The target was a DUF3303 domain-containing protein from Methanomicrobia.

Target sequence (residues cited without a prefix): MTKYLIKWQKNESLMPADPAMMAKLQLSLLEVARANLKSGKMIDWGSYCDASGGYCIVETNESELFDQILKWYPYISFDAKPVLSVDQVIGAIDKAMIESKPK

Starting antibody Fv (heavy chain H:, light chain L:, each numbered sequentially): VH: QVQLVQSGAEVKKPGSSVKVSCKASGYTFTSYTMHWVRQAPGQGLEWMGEIILLYGFAYYNQRFKGRVTITADESTSTAYMELSSLRSEDTAVYYCARLDHLQGAALDIWGQGTLVTVSS VL: DIVMTQTPLSLSVTPGQPASISCRSSQSLDENFGFSFLHWYLQKPGQSPQLLIYEVSDRFSGVPDRFSGSGSGTDFTLKISRVEAEDVGVYYCMQKNFLQITFGQGTKLEIK

In silico complex, binder last:
């Protein structure tokens, strides 16, 4: 399991042209986000104030993440980066400092 | 307190139209979608379509082939379903139901139903 | 279109005994591009349907804890741990995706 910072963005030129279908798709996206937050599949979710996109935080594996990304293609694009905790970063720095000490 | 109250039973001749009303109270009408579901005598539930009240857009089950029209009047918090070119197989109880997008997109509140009988 | 198939279509149960109702979808609800949700409804005699279980396993407000839902993929189950006289009616599973709503055919539960 790896924690990911995900930035999501609407591909507005690829969204359905029919206004009713567009509205249904947008509501479906929000319904899924709410369900994932409730279940704990998603740690956090946010929309930018300009409605252009947003972010979410998930903890998952690479293949599951890719499967989820494919479900949104082509309407939503994602920038997904694996991230470290503060403790993981501190631990790596401490190790590096120990290994670099002169004899 | 939250309720949906539908118009009364109707008897119609084949080829005519029926318009059923559904008045909402106790909640913010435009914050939910309204759905229409029918049930023929002794049969199961069949989804007819929906209206997204915030935008006024309706979407229909293609099975009805343009015979159904769903509208709403925000000033009276009332949704309408009109079914045209009625046939005897359209005899059914017609329900309106509210969809709650925050509870898994479930139909959480239903109207009491409106019996529409289509007979010669 | 996603077809929902319920079994059994009719069920007769002695009060106090358990009951189980199965719902099978024609496509996996986990992998559906429409982001499908699964719910259960009870229609008591002469009444409108009422929401019982939403999102597979969550009980709606006021629903007794003897009702439980489970399942994933294509197979979903509603269980009643101890059937009571007030549980009589027709039970429907329902799926919703962004395109449509489809219901199972219903399962009539009666008291023996």
């Amino acid at each position: 399991m790896t924690k990911y910072l995900i930035k999501w963005q609407k591909n507005e030129s690829l969204m359905p042209a029919d206004p009713a279908m567009m509205a249904k798709l947008q509501l479906s996206l929000l319904e899924v986000a709410r369900a994932n937050l409730k279940s704990g599949k998603m740690i956090d979710w946010g929309s930018y104030c300009d409605a252009s996109g947003g972010y979410c935080i998930v903890e998952t594996n690479e293949s599951e993440l890719f499967d989820q990304i494919l479900k949104w293609y082509p309407y939503i694009s994602f920038d997904a980066k694996p991230v470290l905790s503060v403790d993981q970063v501190i631990g790596a720095i401490d190790k590096a400092m120990i290994e670099s000490k002169p004899k | 307190q939250v309720q949906l109250v539908q118009s009364g039973a109707e008897v119609k001749k084949p080829g005519s139209s029926v318009k059923v009303s559904c008045k909402a109270s106790g909640y913010t009408f435009t914050s939910y979608t309204m759905h229409w579901v029918r049930q023929a005598p002794g049969q199961g539930l069949e989804w007819m379509g929906e209206i997204i009240l915030l935008y006024g857009f309706a979407y229909y089950n293609q099975r009805f082939k343009g015979r159904v029209t769903i509208t709403a009047d925000e000033s009276t918090s009332t949704a309408y379903m009109e079914l045209s070119s009625l046939r005897s197989e359209d005899t059914a109880v017609y329900y309106c139901a509210r969809l709650d997008h925050l509870q898994g997109a479930a139909l959480d509140i239903w109207g009491q139903g409106t019996l529409v009988t289509v007979s010669s | 279109d996603i077809v929902m198939t319920q079994t059994p279509l009719s069920l007769s149960v002695t009060p106090g005994q358990p009951a189980s109702i199965s719902c099978r979808s024609s496509q996996s609800l986990d992998e559906n591009f429409g982001f499908s949700f699964l719910h259960w409804y009870l229609q008591k005699p002469g009444q409108s349907p009422q929401l019982l279980i939403y999102e597979v396993s969550d009980r709606f407000s006021g629903v007794p804890d003897r009702f439980s839902g489970s399942g994933s993929g294509t197979d979903f189950t509603l269980k009643i741990s101890r059937v009571e006289a007030e549980d009589v009616g027709v039970y429907y599973c329902m799926q919703k995706n962004f395109l449509q709503i489809t219901f199972g055919q219903g399962t009539k539960l009666e008291i023996k």

All structures and binding effects were computed, not measured.

## Mutant 1

L:p.Phe33Tyr + L:p.Glu55Asp altered a ring resting on Lys71 and a salt bridge to Lys38. Given these substitutions, the mutant was expected to bind less well than the starting design, which remained the running best. No reliable structure emerged to explain why.

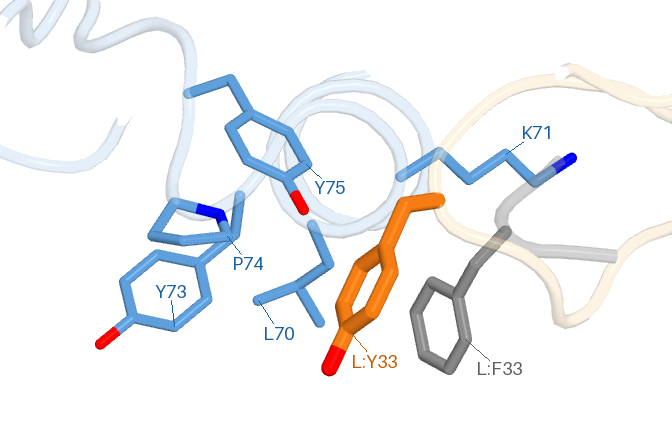
L:p.Phe33Tyr near Lys71 and Tyr73, with the old side chain gray, the new one orange and target residues blue. These views use one predicted model apiece and draw its polar contacts as dashes; the description keeps to bonds found in a majority of the models.

## Mutant 2

H:p.Ala105Lys + L:p.Phe98Glu put charges where alanine had touched Glu31 and phenylalanine had touched Met21 and Leu25. The complex was predicted to be far weaker than the running best. Its geometry was uncertain, but a carboxylate probably suited that hydrophobic patch poorly.

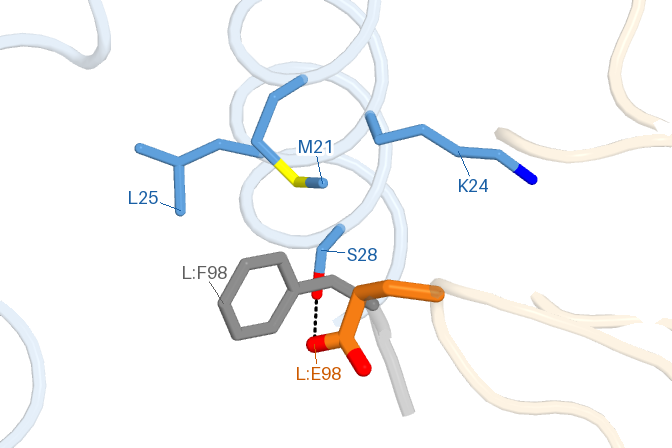
L:p.Phe98Glu near Met21, Lys24 and Leu25.

## Mutant 3

L:p.Phe35Leu + L:p.Leu99Tyr replaced a ring against Val32, Lys71 and Trp72 and a leucine against Met21. The computed outcome was a loss relative to the running best. Without a dependable structure, neither substitution could be singled out.

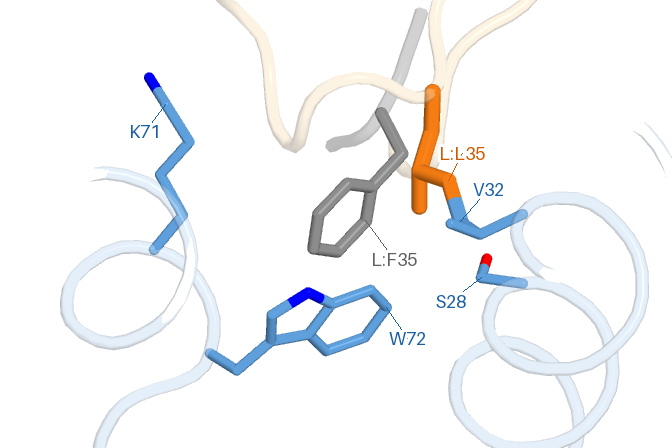
L:p.Phe35Leu near Val32, Lys71 and Trp72.

## Mutant 4

H:p.Ile52Val + L:p.Phe33Tyr shortened a side chain touching Ala23, Lys24 and Leu27 and added a hydroxyl to the ring on Lys71. The mutant was expected to fall far short of the running best. Its contacts were unresolved; L:Tyr33 had now accompanied two losses, though never alone.

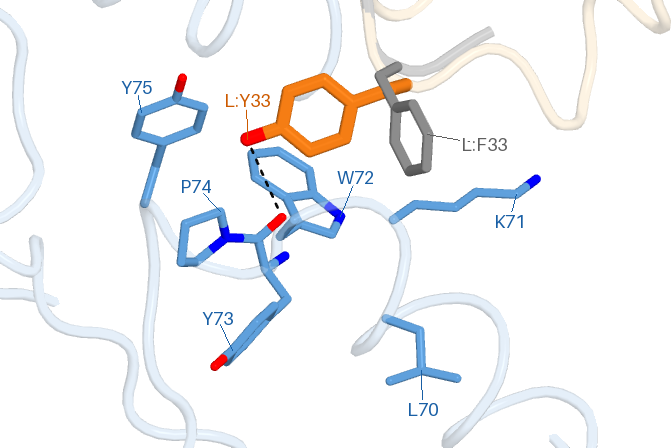
L:p.Phe33Tyr near Lys71, Trp72 and Tyr73.

## Mutant 5

H:p.His101Lys + H:p.Leu102Trp + L:p.Phe37Lys changed residues contacting, respectively, Leu27 and Glu31; Arg34; and Glu31, Val32 and Ala35. The modelled complex was far less tight than the running best. The binder could not be placed reliably, but lysines may have been poor replacements for rings lying against a helix.

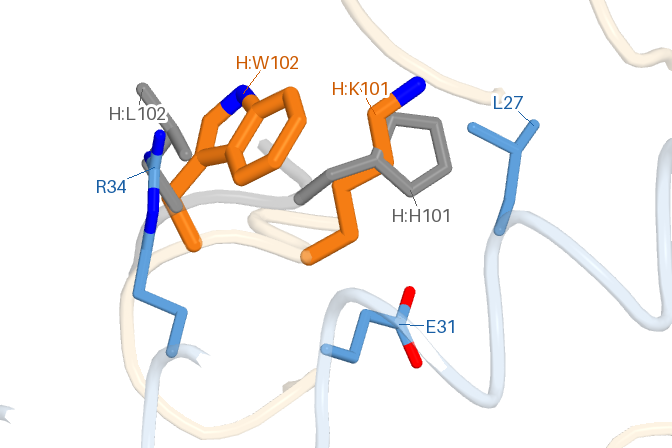
H:p.His101Lys + H:p.Leu102Trp near Leu27, Glu31 and Arg34.

## Mutant 6

L:p.Phe98Met + L:p.Leu99Phe changed neighbours that both touched Met21, the first also reaching Leu25. The predicted outcome was about even, so the running best stayed. L:Met98 lay against Leu25 and Ser28 and kept the backbone hydrogen bond to Lys24, while L:Phe99 covered Met21. This patch apparently tolerated different hydrophobic shapes.

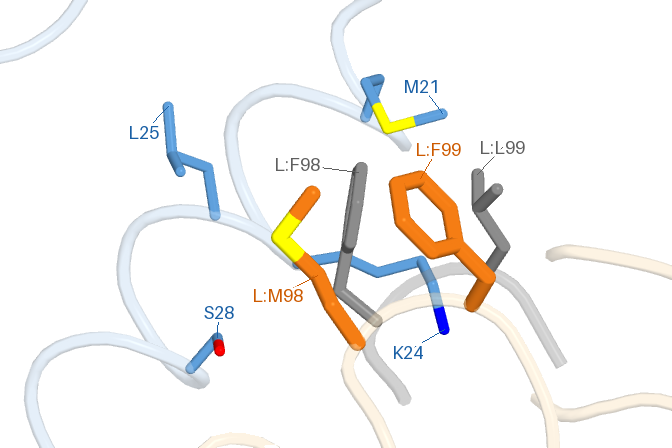
L:p.Phe98Met + L:p.Leu99Phe near Met21, Leu25 and Ser28.

## Mutant 7

H:p.Tyr59Arg + L:p.Phe33His + L:p.Phe35Leu replaced a tyrosine on Met21 and Lys24 and both phenylalanines beside Lys71. Binding was expected to fall far below that of the running best. No trustworthy structure resulted, leaving reduced hydrophobic packing as only a possible cause.

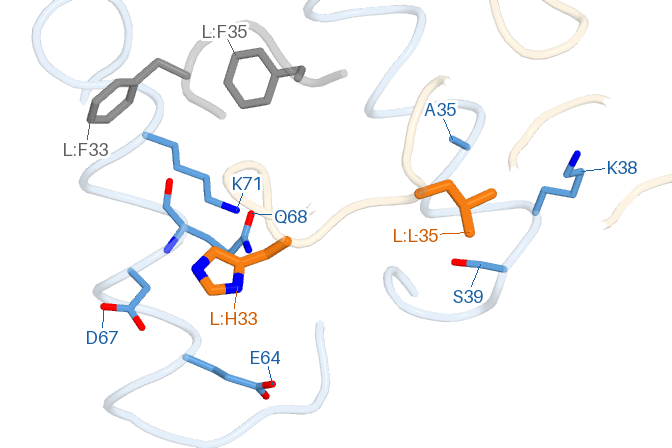
L:p.Phe33His + L:p.Phe35Leu, laid onto the earlier design's pose, near Ala35, Gln68 and Lys71.

## Mutant 8

L:p.Phe37Trp + L:p.Glu55Gly + L:p.Lys96Tyr enlarged the ring over Glu31, Val32 and Ala35 and removed salt-bridge partners of Lys38 and Glu31. The complex was predicted to be weaker than the running best. New contacts were uncertain, but losing complementary charges plausibly contributed.

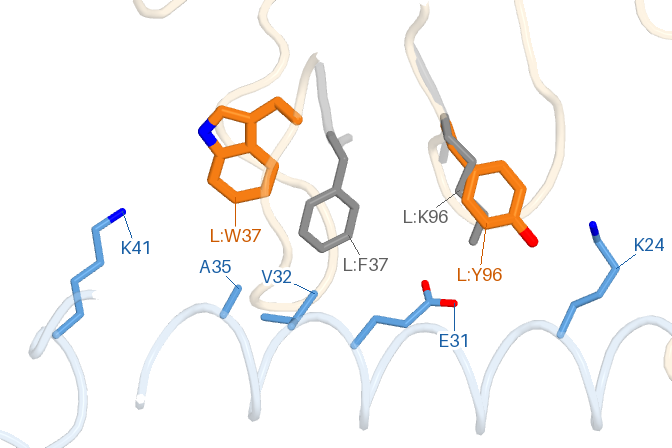
L:p.Phe37Trp + L:p.Lys96Tyr, laid onto the earlier design's pose, near Glu31, Val32 and Ala35.

## Mutant 9

H:p.His101Asn + H:p.Gln103Glu + L:p.Phe98Met changed the histidine on Leu27 and Glu31, a glutamine without a steady partner, and the ring on Met21 and Leu25. The computed outcome was a gain, and all three entered the running best.

H:Asn101 preserved the hydrogen bond to Glu31, H:Glu103 formed a salt bridge with Lys38, and L:Met98 again met Leu25 and Ser28. The added charge pair was a likely contributor, although it was not tested alone.

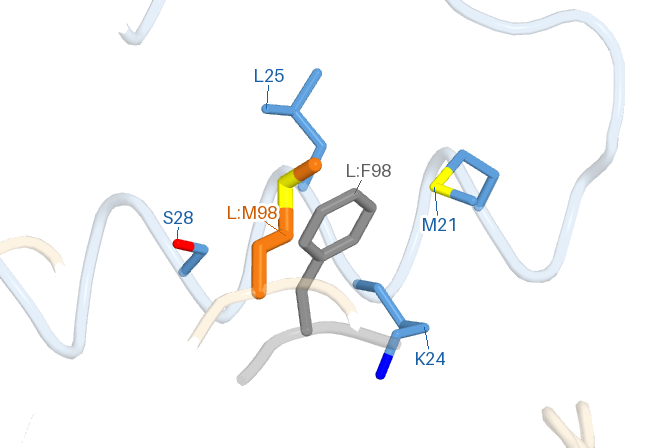
L:p.Phe98Met near Lys24, Leu25 and Ser28.

## Mutant 10

L:p.Glu31Asp + L:p.Asn32Phe altered an acid near the like-charged Asp67 and an asparagine grazing Asn36, Lys41 and Gln68. The mutant was expected to fall short of the running best. L:Asp31 touched Gln68, while L:Phe32 reached Val58, Thr60 and Gln68 and made backbone hydrogen bonds. H:Leu102 left Leu30, but the contacts did not clearly explain the loss.

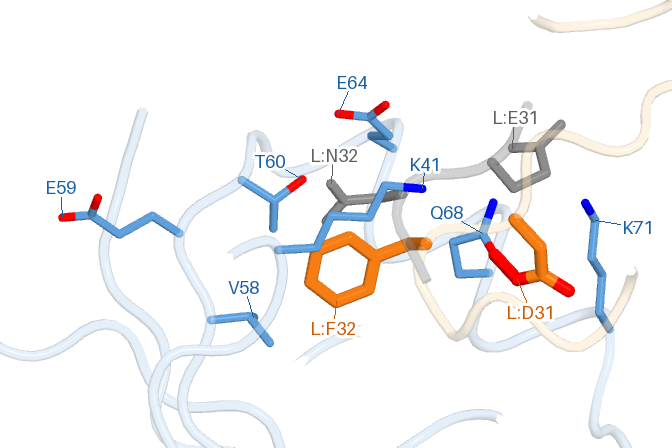
L:p.Glu31Asp + L:p.Asn32Phe near Val58, Thr60 and Gln68.

## Mutant 11

H:p.Ala58Leu + L:p.Leu99Arg replaced an alanine brushing Ala20 and the leucine on Met21. The modelled complex was much weaker than the running best. Its arrangement was unresolved, though a charge beside hydrophobic Met21 was plausibly costly.

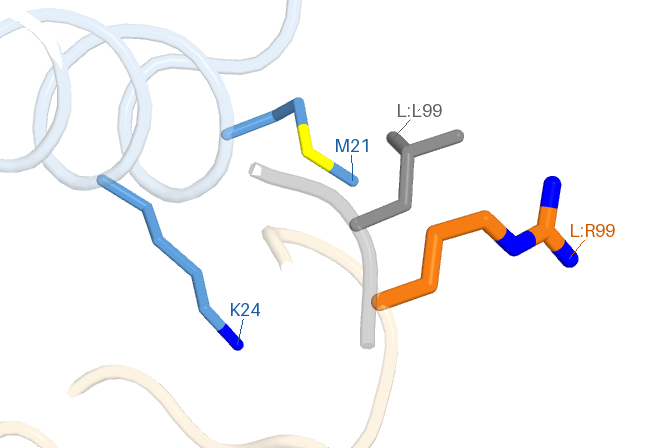
L:p.Leu99Arg near Met21 and Lys24.

## Mutant 12

L:p.Gly34Gln + L:p.Met98Lys changed a glycine skimming Val32, Asn36 and Gln68 and the methionine on Leu25 and Ser28. Against the running best, the predicted outcome was a loss. L:Gln34 engaged Ala35 and Asn36, while L:Lys98 reached Leu25, Lys71 and Trp72 but lacked the backbone hydrogen bond to Lys24. As in mutant 2, charge may have suited this position poorly.

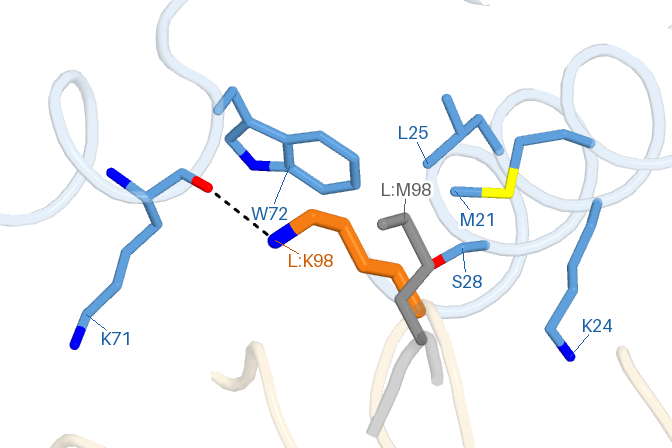
L:p.Met98Lys near Leu25, Lys71 and Trp72.

## Mutant 13

H:p.Phe57Val + L:p.Phe35Val removed one ring from Pro19 and Ala20 and another from Lys71 and Trp72. Given this pair, the mutant was expected to surpass the running best, and it took that place.

H:Val57 kept the same partners, whereas L:Val35 sat against Ala35 and Asn36. L:Asn32 gained packing on Val32 and a hydrogen bond to Trp72, and L:Asp30 made a backbone hydrogen bond to Lys71. The compact valine may have let CDR-L1 settle differently, though the pair was never separated.

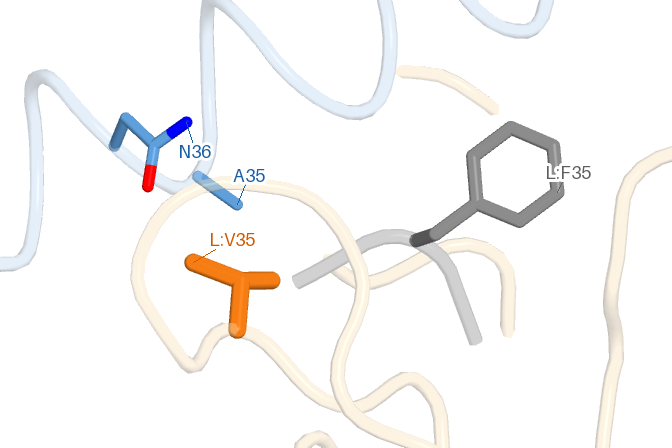
L:p.Phe35Val near Ala35 and Asn36, with the old binder laid onto the new pose.

## Mutant 14

H:p.Tyr55Asn + L:p.Val35Ile replaced a tyrosine spanning Ala23, Gln26 and Leu27 and enlarged the valine on Ala35 and Asn36. The complex was predicted to be less tight than the running best. L:Ile35 kept its partners, but H:Asn55 only grazed Ala23. Losing the tyrosine's packing and its hydrogen bond to Gln26 seemed the likelier cause.

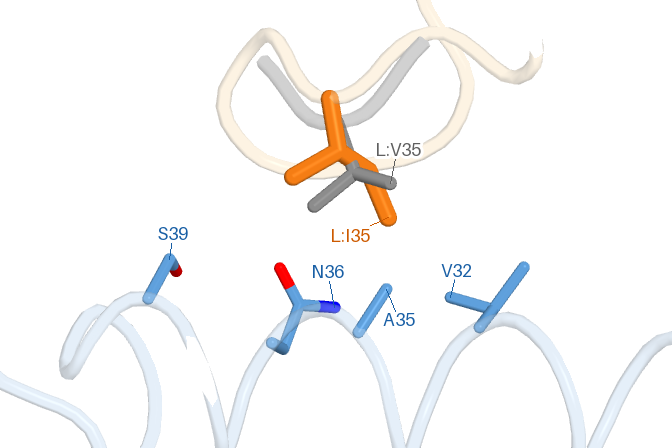
L:p.Val35Ile near Ala35 and Asn36.

## Mutant 15

H:p.Asn101His + L:p.Phe33Trp restored histidine where asparagine had contacted Leu27 and Glu31, and enlarged a ring that by then lay on Asn36, Lys41, Val58, Thr60 and Gln68. The computed outcome was a gain, and both joined the running best.

H:His101 still hydrogen-bonded to Glu31, and L:Trp33 spread across Lys41, Val58, Glu64, Leu65 and Gln68. H:Glu103 switched its salt bridge from Lys38 to Arg34. The broader indole probably fitted this surface better, though histidine may also have helped.

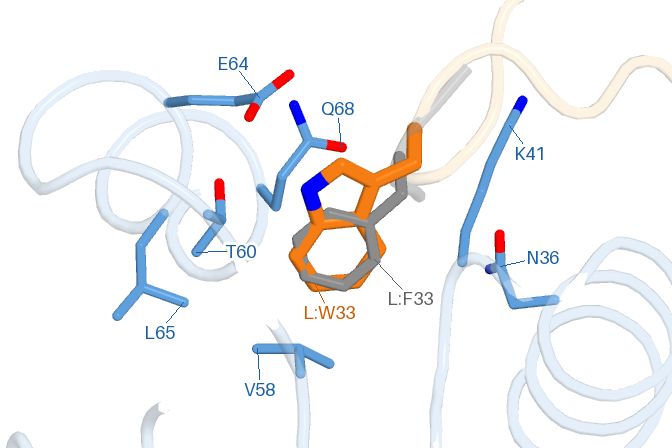
L:p.Phe33Trp near Lys41, Val58, Leu65 and Gln68.

## Mutant 16

H:p.Tyr55Leu + H:p.Leu99Asn + H:p.His101Trp replaced the tyrosine hydrogen-bonded to Gln26, a leucine just reaching Glu31, and the histidine hydrogen-bonded to Glu31. The mutant was expected to fall far short of the running best. H:Leu55 touched only Ala23, H:Asn99 stayed marginal, and H:Trp101 covered Leu27, Leu30 and Glu31. The added bulk apparently could not offset the missing hydrogen bonds.

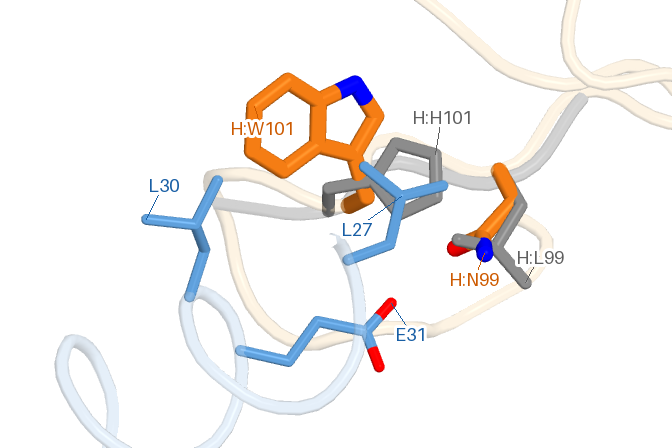
H:p.Leu99Asn + H:p.His101Trp near Leu27, Leu30 and Glu31.

## Mutant 17

H:p.Leu102Phe + L:p.Glu31Asp + L:p.Trp33Phe changed a leucine with a backbone hydrogen bond to Arg34, a glutamate on Val32, and the indole spanning Lys41 to Gln68. The modelled complex was weaker than the running best. H:Phe102 added packing on Leu30 and L:Asp31 paired with Lys71, but L:Phe33 lost Lys41 and Leu65. Both it and L:Asn32 stopped hydrogen-bonding to Gln68, which perhaps outweighed the additions.

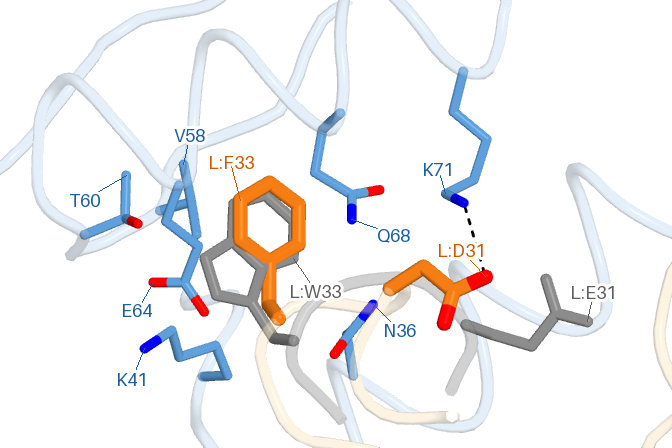
L:p.Glu31Asp + L:p.Trp33Phe near Val58, Gln68 and Lys71.

## Mutant 18

H:p.Leu54Phe + H:p.Leu102Val + L:p.Asn32His altered a leucine grazing Leu27, the leucine bonded to Arg34, and an asparagine hydrogen-bonded to Asn36, Gln68 and Trp72. Relative to the running best, the predicted outcome was a loss. H:Phe54 found no steady partner, and H:Val102 scarcely reached Arg34. L:His32 kept bonds to Gln68 and Trp72 but lost those to Asn36 and the Gln68 backbone. The thinner hydrogen-bond network was a plausible cause.

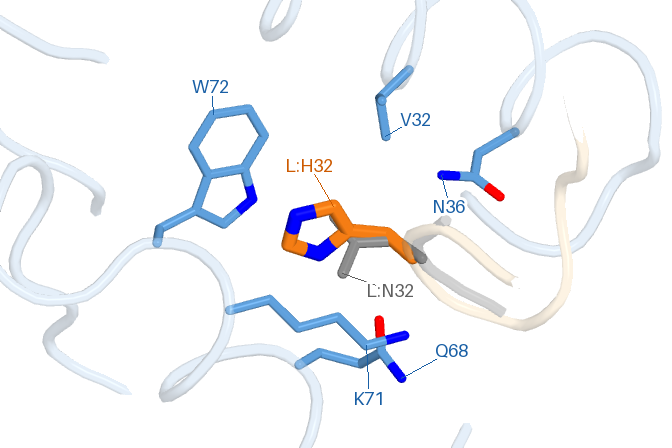
L:p.Asn32His near Asn36, Gln68 and Trp72.

## What the predictions favored

Mutant 15 was the overall best, predicted to bind far better than the start, with moderate confidence in its interface. It carried H:p.Phe57Val + H:p.Gln103Glu + L:p.Phe33Trp + L:p.Phe35Val + L:p.Phe98Met.

Final sequence: VH: QVQLVQSGAEVKKPGSSVKVSCKASGYTFTSYTMHWVRQAPGQGLEWMGEIILLYGVAYYNQRFKGRVTITADESTSTAYMELSSLRSEDTAVYYCARLDHLEGAALDIWGQGTLVTVSS VL: DIVMTQTPLSLSVTPGQPASISCRSSQSLDENWGVSFLHWYLQKPGQSPQLLIYEVSDRFSGVPDRFSGSGSGTDFTLKISRVEAEDVGVYYCMQKNMLQITFGQGTKLEIK

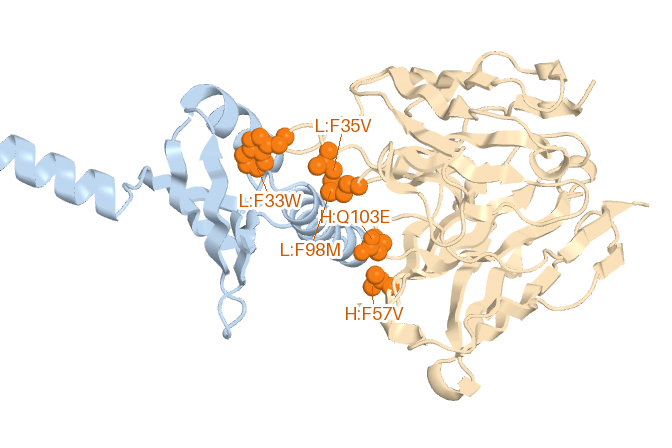
The whole final complex, with the target pale blue, the binder pale orange and side chains differing from the start as orange spheres.

Because substitutions always came in groups, each preference remained an inference. Along the helix from Pro19 to Ser28, the predictions favored hydrophobic or aromatic side chains: H:Ile52, H:Tyr55, H:Val57, H:Tyr59, L:Met98 and L:Leu99. In CDR-L1 they favored a broad L:Trp33 against Val58 and Leu65, with compact L:Val35 and aromatic L:Phe37 over Ala35.

Polar target residues were best matched by hydrogen-bond partners: H:Tyr55 for Gln26, H:His101 or H:Asn101 for Glu31, and L:Asn32 for Gln68 and Trp72. Opposite charges completed the interface, with H:Glu50 facing Lys24, L:Lys96 facing Glu31, H:Glu103 facing Arg34, and L:Glu55 and L:Asp58 facing Lys38.

The predictions disfavored charges in place of L:Met98 or L:Leu99, smaller replacements for H:Tyr55, and extra bulk gained at the cost of hydrogen bonds.